Interviewer: The target is a bacterial DUF7689 domain-containing protein, possibly a single domain of it.

Target sequence: MESLVEVFGGLDYEPCGNNGLESGFEKIALYERDGRFEHAALQTSTGRWRSKMGEGPVIEHPSPESLADGMYGNPTILMRRRRG

Starting antibody Fv, numbered sequentially along each chain: VH: DVQLQESGPSLVKPSQTLSLTCSVTGDSITDTEWSWIRKFPGNRLEYMGYVFNEEFIYYNPSLKSRISITRDTSKNQYYLDLNSVTTEDTATYYCANNDGYYWGQGTLVTVSA VL: DIVLTQSPATLSVTPGNSVSLSCRASQSIYFFLHWYQQKSHESPRLLIKARSKLASGIPSRFSGSGSGTDFTLSINSVETEDFGMYFCQQVILHTWTFGGGTKLEIK

The predicted pose of the binder on its target:
């Protein structure tokens, strides 16, 4: 998890306080289980989130927490950056 | 130019509700997080919570169900309600945007019989 | 709860000398640390965002470093306007806490 968070930091991602859609920003949520990275969810232009369920389809869901305690663990890291 | 200003009573009796207003000028309060932070005697800071909108609100667990943070976008204001106060709630209360760039001047609230 | 321990509690320095202020977290907070200055009778002022990003309008004599649990605020050639309180804040989602502060005072 730590090295991945540093990679996103190097891509101009910064800590973020909430899941809401913020004008001019794009957001990611990083899921972990037992300190290990499991999954990343991407915020869409409508403020909903996209996740790829293993080999299954990409799903759209209302929040990072809507997939909490599932196959991906928990969304412990939320980051944002300015859109390019 | 964004400015924040706290307003409300400077003296509140124990067991009452402490109610404060933050008035924001120079930008809309929609689409970003607005926080309450307090500073106790002895220079200890405590993050109390934020409001983003009615769906996304955060409260510090140490304040449990005593705290409510709300907003009125038509007035460009947001509010703090702290219930059942004790003398331990005596502090300077600040409103701020959650990024930390903009702070109010702070208002001292004393809880005393 | 993530506890931030700042040291020293008080640091006396002669203007022109350089100093380092420490903030230690009880668990990893990655690079999710902000630094604030608060002078007497003023509101807090953001100095450093996300470990090392200098906030707008802050002099380049301020810098931040560290990662994980150990973080440092450095002030090169302290000026008389720099005296006051310094606070670190960790910003891991929904766990936000402040350190106890370091008082920077004239020697």
């Amino acid at each position: 998890m730590e090295s991945l968070v540093e990679v996103f930091g190097g891509l101009d991602y910064e800590p973020c306080g909430n899941n809401g859609l913020e004008s001019g920003f794009e957001k990611i949520a990083l899921y972990e289980r037992d300190g290990r990275f499991e999954h990343a969810a991407l915020q869409t232009s409508t403020g909903r989130w996209r996740s790829k369920m293993g080999e299954g389809p990409v799903i759209e869901h209302p929040s990072p927490e809507s997939l909490a305690d599932g196959m991906y663990g928990n969304p412990t890291i939320l980051m944002r950056r300015r859109r390019g | 130019d964004v400015q924040l200003q706290e307003s409300g009573p400077s003296l509140v009796k124990p067991s009452q509700t402490l109610s404060l207003t933050c008035s924001v000028t120079g930008d809309s309060i929609t689409d970003t997080e607005w926080s309450w932070i307090r500073k106790f005697p002895g220079n200890r800071l405590e993050y109390m919570g934020y409001v983003f909108n009615e769906e996304f609100i955060y409260y510090n667990p140490s304040l449990k169900s005593r705290i409510s943070i709300t907003r009125d976008t038509s007035k460009n204001q947001y509010y703090l309600d702290l219930n059942s106060v004790t003398t331990e709630d005596t502090a300077t209360y600040y409103c701020a945007n959650n990024d930390g760039y903009y702070w109010g001047q702070g208002t001292l609230v004393t809880v005393s019989a | 709860d993530i506890v931030l321990t700042q040291s020293p509690a008080t640091l006396s320095v002669t203007p022109g000398n350089s100093v380092s202020l420490s903030c230690r977290a009880s668990q990893s907070i990655y690079f999710f640390l902000h630094w604030y200055q608060q002078k007497s009778h003023e509101s807090p002022r953001l100095l450093i965002k996300a470990r090392s990003k200098l906030a707008s309008g802050i002099p380049s004599r301020f810098s931040g470093s560290g990662s994980g649990t150990d973080f440092t605020l450095s002030i090169n050639s302290v000026e008389t306007e720099d005296f006051g309180m310094y606070f670190c804040q960790q910003v891991i989602l929904h766990t936000w806490t402040f350190g106890g502060g370091t008082k920077l005072e004239i020697k």

Designer: All the structures and outcomes here are computed predictions, unverified by measurement.

Interviewer: Light-chain His94, in CDR-L3, grazes the target's Gly17. Which direction does predicted binding move with H94K?

Designer: Nowhere; predicted binding stays about flat, so the parent sequence stands. The lysine only brushes the target's Glu65, apparently trading one marginal contact for another.

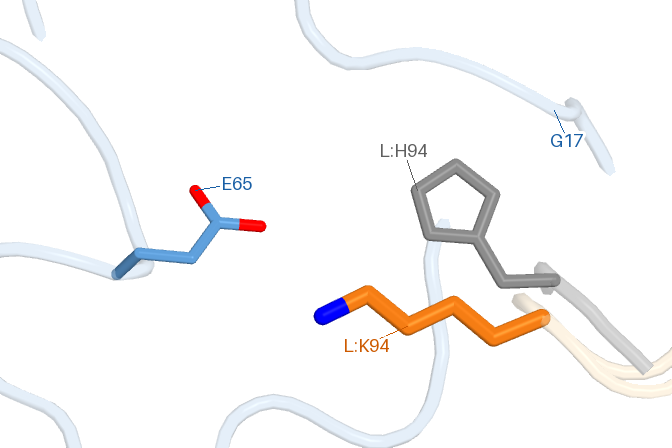
Light-chain H94K near target Gly17 and Glu65, with the old side chain gray, the new one orange and target residues blue. The close-ups each come from a single predicted structure, whose polar contacts are dashed; the text follows the consensus of the predictions, so the two can differ.

Interviewer: Light-chain Tyr30 lies against the target's Met1, Glu2, Val5 and Ile77, while light-chain Lys49 and Arg51 form salt bridges with target Glu14 and Glu6. With Y30L, K49S and R51K, would modelled binding get stronger?

Designer: No, it is predicted to weaken greatly. No reliable pose emerges, so the new contacts are unknown. Giving up an aromatic ring and a positive charge could both hurt, but the substitutions can't be separated.

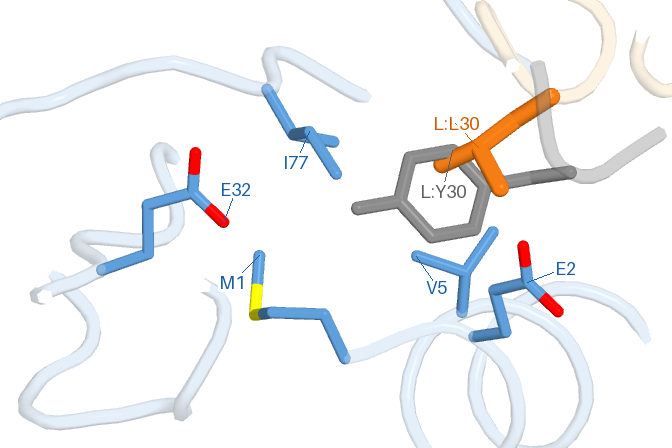
Light-chain Y30L with target Met1, Glu2, Val5, Glu32 and Ile77.

Interviewer: Heavy-chain Phe56 rests on the target's Asn19 and Gly20, and light-chain His94 and Trp96 touch its Gly17, the histidine only faintly. With heavy-chain F56N plus light-chain H94K and W96R, is the binder expected to become less sticky?

Designer: No, it becomes stickier in the prediction, and this is the new parent sequence. Asn56 hydrogen-bonds to target Asn18 and Asn19, while Lys94 and Arg96 just skim the target around Gly17. An amide plausibly suits this asparagine-rich loop, though no substitution can take sole credit.

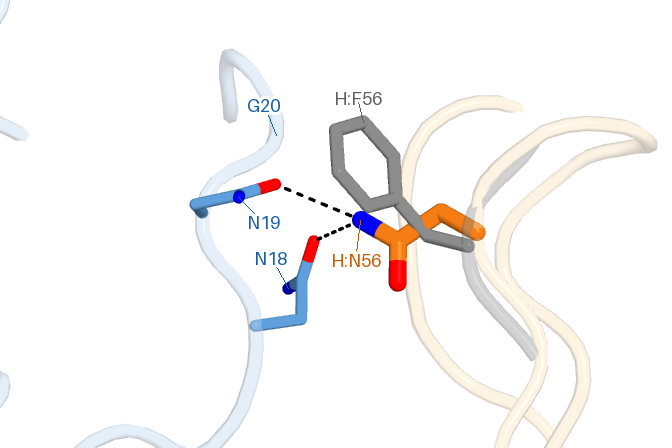
Heavy-chain F56N beside target Asn18, Asn19 and Gly20.

Interviewer: Heavy-chain Phe52, in CDR-H2, covers the target's Asn18, Gly20 and Glu22, and light-chain Tyr30 still sits on its Met1, Glu2, Val5 and Ile77. Heavy-chain F52T with light-chain Y30F: keep or toss?

Designer: Toss; predicted binding worsens sharply. Phe30 preserves the tyrosine's packing, but Thr52 makes no lasting contact, and heavy-chain Glu33 loses its hydrogen bond to the target's Asn18 backbone. That points toward position 52, although the missing tyrosine hydroxyl may matter too.

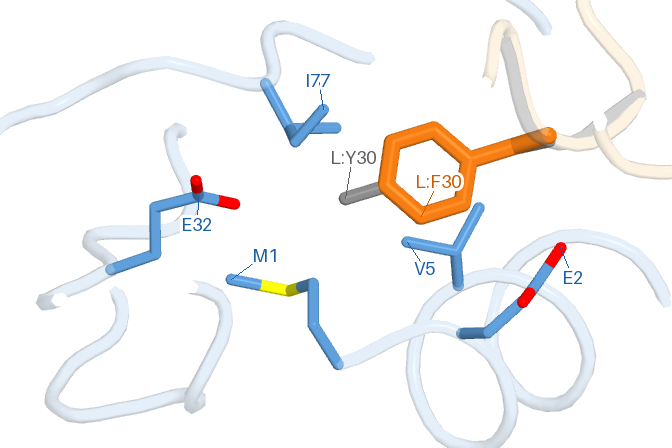
Light-chain Y30F with target Met1, Glu2, Val5, Glu32 and Ile77.

Interviewer: Light-chain Phe32, in CDR-L1, nestles among the target's Val5, Pro15, Ile77 and Met79. What's the verdict on F32M?

Designer: Unfavourable, with much weaker predicted binding. Methionine reaches the same residues except Val5. This hydrophobic patch seems to need the shape of a rigid ring, which a slim, flexible side chain can't supply.

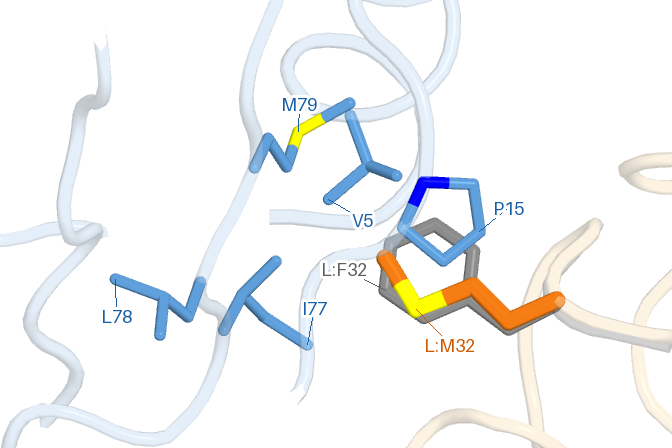
Light-chain F32M with target Val5, Pro15, Ile77, Leu78 and Met79.

Interviewer: On the light chain, Ser28 grazes the target's Glu2, Ile92 grazes its Thr76, and Tyr30 lies across the patch around its Val5. Is a design with S28G, Y30Q and I92L predicted to bind weaker than the parent sequence, or stronger?

Designer: Far weaker, the prediction says, and the model finds no trustworthy pose. Putting polar glutamine against the target's Val5 and Ile77 is a reasonable suspect, but there are no contacts to check that against.

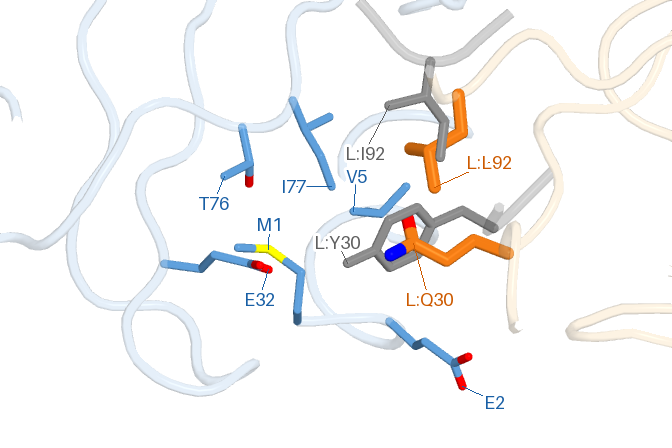
Light-chain Y30Q and I92L with target Met1, Glu2, Val5, Glu32, Thr76 and Ile77.

Interviewer: Light-chain Leu93 leans on the target's Thr76, Ile77 and Leu78. Which way does computed binding move with L93I?

Designer: It stays roughly level in the prediction, so the parent sequence is unchanged. Isoleucine holds no consistent contact with the target, which suggests the leucine's packing contributes little.

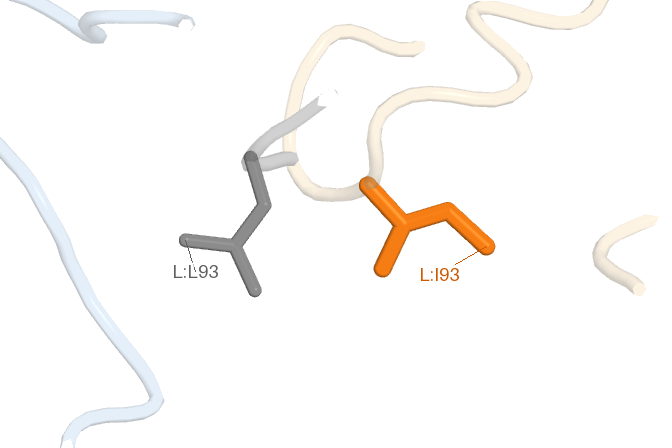
Light-chain L93I, with the old binder laid onto the new pose and no target residue close enough to draw.

Interviewer: Heavy-chain Phe52 spans the target's Asn18, Gly20 and Glu22. If the binder carried F52V, would predicted binding get stronger?

Designer: No, it is expected to weaken instead. Valine retains only Asn18, and heavy-chain Asn56 stops packing against that residue. Valine is probably too short to cover the loop.

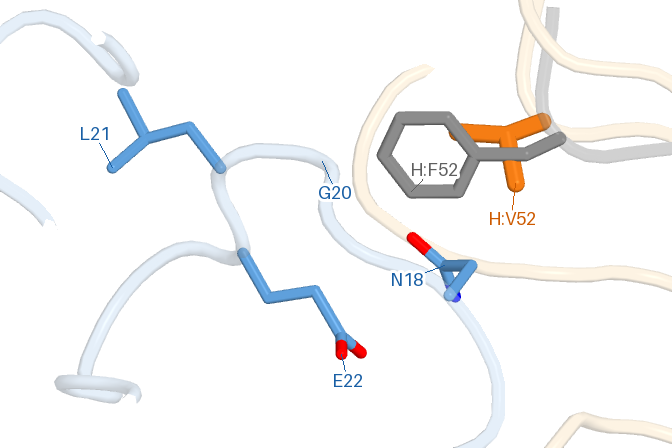
Heavy-chain F52V with target Asn18, Gly20, Leu21 and Glu22.

Interviewer: With F52Y at that same heavy-chain position, is the binder predicted to become less sticky?

Designer: Yes, less sticky, by prediction. Tyrosine keeps target Asn18 and Gly20 and hydrogen-bonds to the Leu21 backbone, but lets go of Glu22. Heavy-chain Tyr50 and Asn56 also lose their packing on Asn18. Accommodating the hydroxyl may disturb the fit more than the new bond repays.

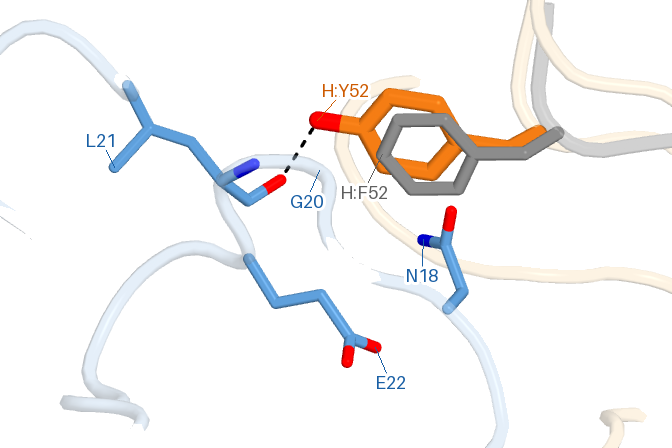
Heavy-chain F52Y with target Asn18, Gly20, Leu21 and Glu22.

Interviewer: And heavy-chain F52G, in place of that same ring: keep or toss?

Designer: Toss; modelled binding falls steeply. Glycine has no stable hold on the target, heavy-chain Glu33 loses its bond to the Asn18 backbone, and heavy-chain Tyr50 comes off Asn18. Phenylalanine appears both to cover the loop and to help its neighbours engage it.

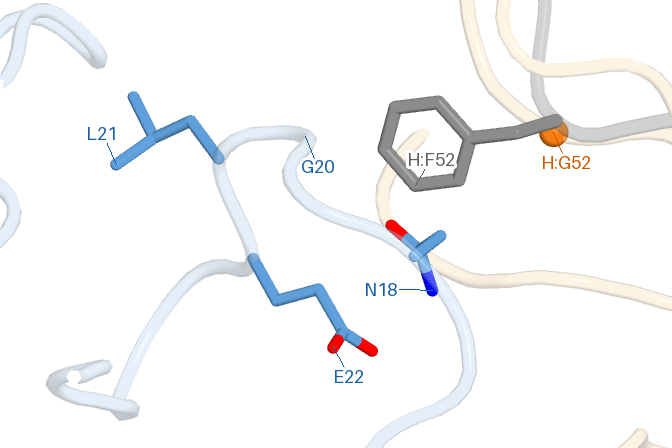
Heavy-chain F52G with target Asn18, Gly20, Leu21 and Glu22.

Interviewer: Heavy-chain Glu33, in CDR-H1, hydrogen-bonds to the target's Asn18, including its backbone. Light-chain Ile92 just reaches target Thr76. What's the verdict on heavy-chain E33A with light-chain I92L?

Designer: Favourable: predicted binding improves, and both substitutions join the parent sequence. Ala33 brushes target Asn18 and Glu22, and Leu92 brushes Thr76 and Ile77. The contacts don't explain the gain, since Glu33's hydrogen bonds vanish, as does heavy-chain Asn56's bond to Asn18. Removing a negative charge near the target's Glu22 might help, but neither substitution is isolated.

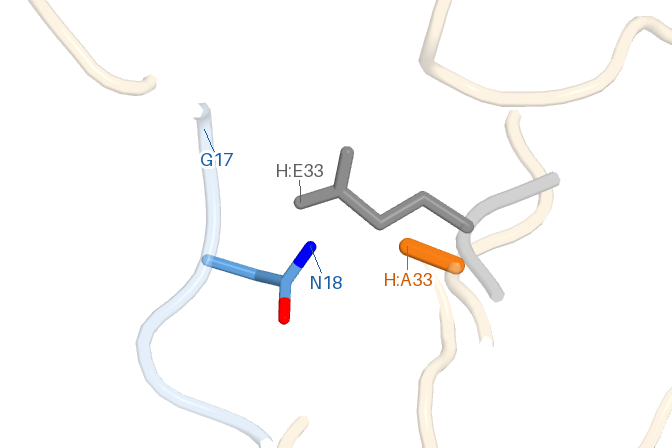
Heavy-chain E33A with target Gly17 and Asn18.

Interviewer: In this parent sequence, light-chain Leu93 has no settled contact with the target. Is the L93G design predicted to bind weaker or stronger?

Designer: Stronger, as modelled, so it becomes the parent sequence. Glycine lightly touches target Cys16, Gly17 and Thr76. Leucine and isoleucine seem to offer little here, and dropping the side chain may let CDR-L3 bend or settle closer.

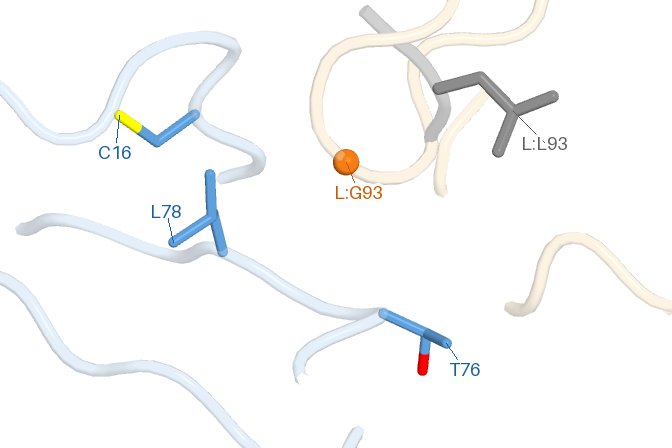
Light-chain L93G with target Cys16, Thr76 and Leu78.

Interviewer: Heavy-chain Ala33 now sits against the target's Asn18, and light-chain Phe32 against its Val5, Pro15, Ile77 and Met79. Where does modelled binding go with heavy-chain A33H and light-chain F32Y?

Designer: Far downward, in the prediction. His33 hydrogen-bonds to target Asn18 and reaches Gly20 and Glu22, but heavy-chain Phe52 loses Asn18 and Glu22. Tyr32 bonds to the target's Leu78 backbone while keeping only Pro15 of the old packing. Either substitution could be responsible, as each seems to gain a hydrogen bond at the expense of aromatic packing.

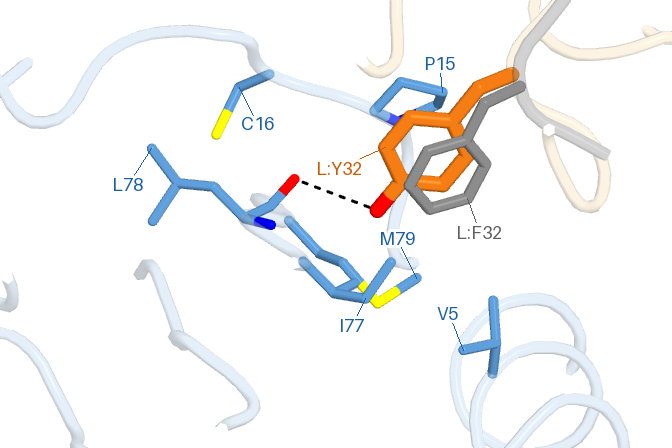
Light-chain F32Y with target Val5, Pro15, Cys16, Ile77, Leu78 and Met79.

Interviewer: Besides its packing, light-chain Tyr30 hydrogen-bonds to the target's Glu32 in this parent sequence, and light-chain Lys94 forms a salt bridge with its Glu65. Would Y30L with K94N be expected to strengthen binding?

Designer: No, the prediction is weaker binding. Leu30 keeps target Glu2, Val5 and Ile77 but loses Met1 and the hydrogen bond. Asn94 can't form the salt bridge and merely grazes target Gly17. Either loss could account for the decline.

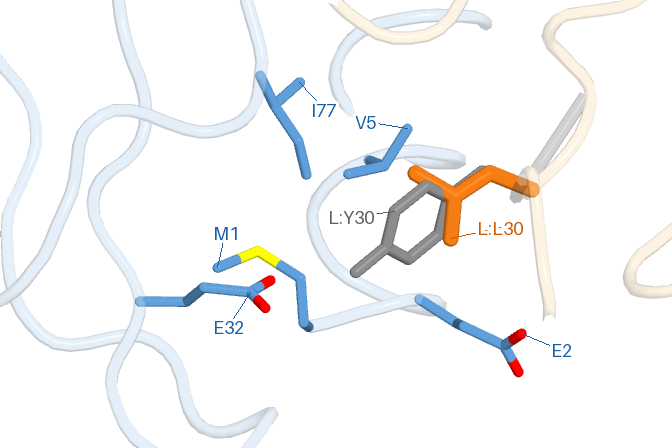
Light-chain Y30L with target Met1, Glu2, Val5, Glu32 and Ile77.

Interviewer: Light-chain Phe31 covers the target's Val5, Glu6, Gly9, Pro15 and Met79. Beside it, Phe32 fills the adjoining patch, while light-chain Gly93 skims target Cys16, Gly17 and Thr76. With F31M, F32W and G93T, is the binder predicted to become less sticky?

Designer: Yes, much less sticky, as modelled. Met31 holds only target Val5 and Glu6, and Thr93 drifts out of contact. Trp32 keeps the old partners and adds target Glu14. The lost coverage at 31 may contribute, as may extra bulk at 32 or 93.

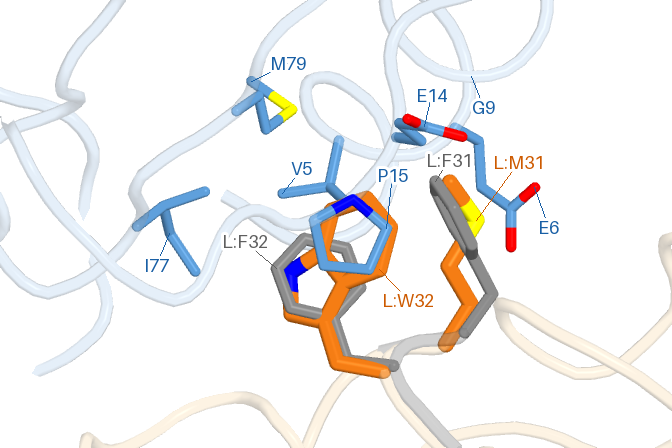
Light-chain F32W and F31M with target Val5, Glu6, Gly9, Glu14, Pro15, Ile77 and Met79.

Interviewer: Heavy-chain Ala33 rests on the target's Asn18, and light-chain Phe31 has that broad footprint. Heavy-chain A33I with light-chain F31L: keep or toss?

Designer: Toss; computed binding drops heavily. Leu31 keeps just target Val5 and Pro15. Ile33 contacts target Asn18 and Glu22, and heavy-chain Phe52 loses both, just as with histidine at 33. Heavy-chain Tyr50 and Asn56 gain hydrogen bonds to Asn18, apparently without making up the loss. Crowding at 33 and poorer coverage at 31 are both plausible causes.

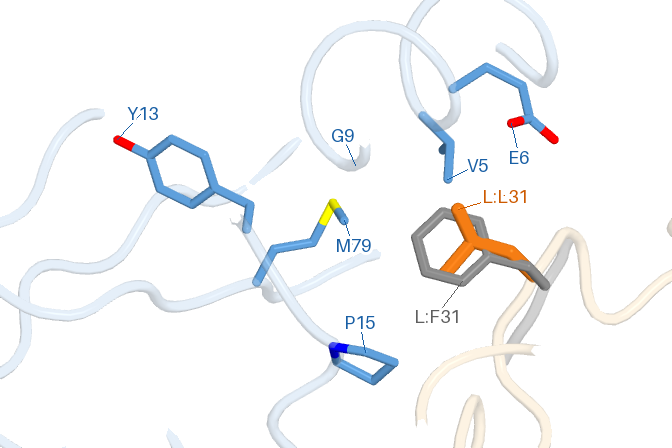
Light-chain F31L with target Val5, Glu6, Gly9, Tyr13, Pro15 and Met79.

Interviewer: Which design comes out best overall?

Designer: The one carrying heavy-chain E33A and F56N with light-chain I92L, L93G, H94K and W96R. It is predicted to bind far better than the starting design, with a confidently modelled interface.

Final sequence: VH: DVQLQESGPSLVKPSQTLSLTCSVTGDSITDTAWSWIRKFPGNRLEYMGYVFNEENIYYNPSLKSRISITRDTSKNQYYLDLNSVTTEDTATYYCANNDGYYWGQGTLVTVSA VL: DIVLTQSPATLSVTPGNSVSLSCRASQSIYFFLHWYQQKSHESPRLLIKARSKLASGIPSRFSGSGSGTDFTLSINSVETEDFGMYFCQQVLGKTRTFGGGTKLEIK

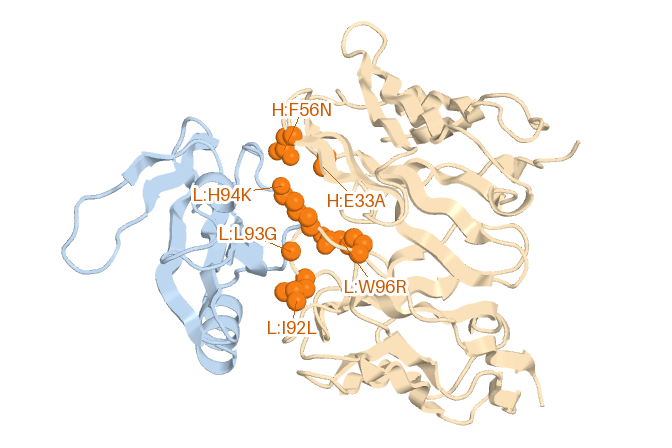
The whole final complex, with the target pale blue, the binder pale orange and side chains that differ from the start as orange spheres.

Interviewer: So what does this target want from a binder?

Designer: The predictions favor aromatic rings on two surfaces. Light-chain Tyr30, Phe31 and Phe32 cover the target's hydrophobic patch of Val5, Pro15, Ile77 and Met79, with Tyr30 also bonding to target Glu32. Heavy-chain Phe52, supported by Tyr50, covers the target loop from Asn18 to Glu22. The evidence is clearest for the phenylalanines at light-chain 32 and heavy-chain 52, where substitutions appear on their own.

Around those rings, the predictions favor glycine at light-chain 93 and, less certainly, a small residue at heavy-chain 33 and a polar amide at heavy-chain 56. Light-chain Lys49, Arg51 and Lys94 pair with target Glu14, Glu6 and Glu65, and heavy-chain Asp99 with target Arg80, though none of these salt bridges is shown to be essential.

The modelled results argue against shrinking the rings, crowding heavy-chain Phe52 from position 33, or adding a hydrogen bond that costs aromatic packing.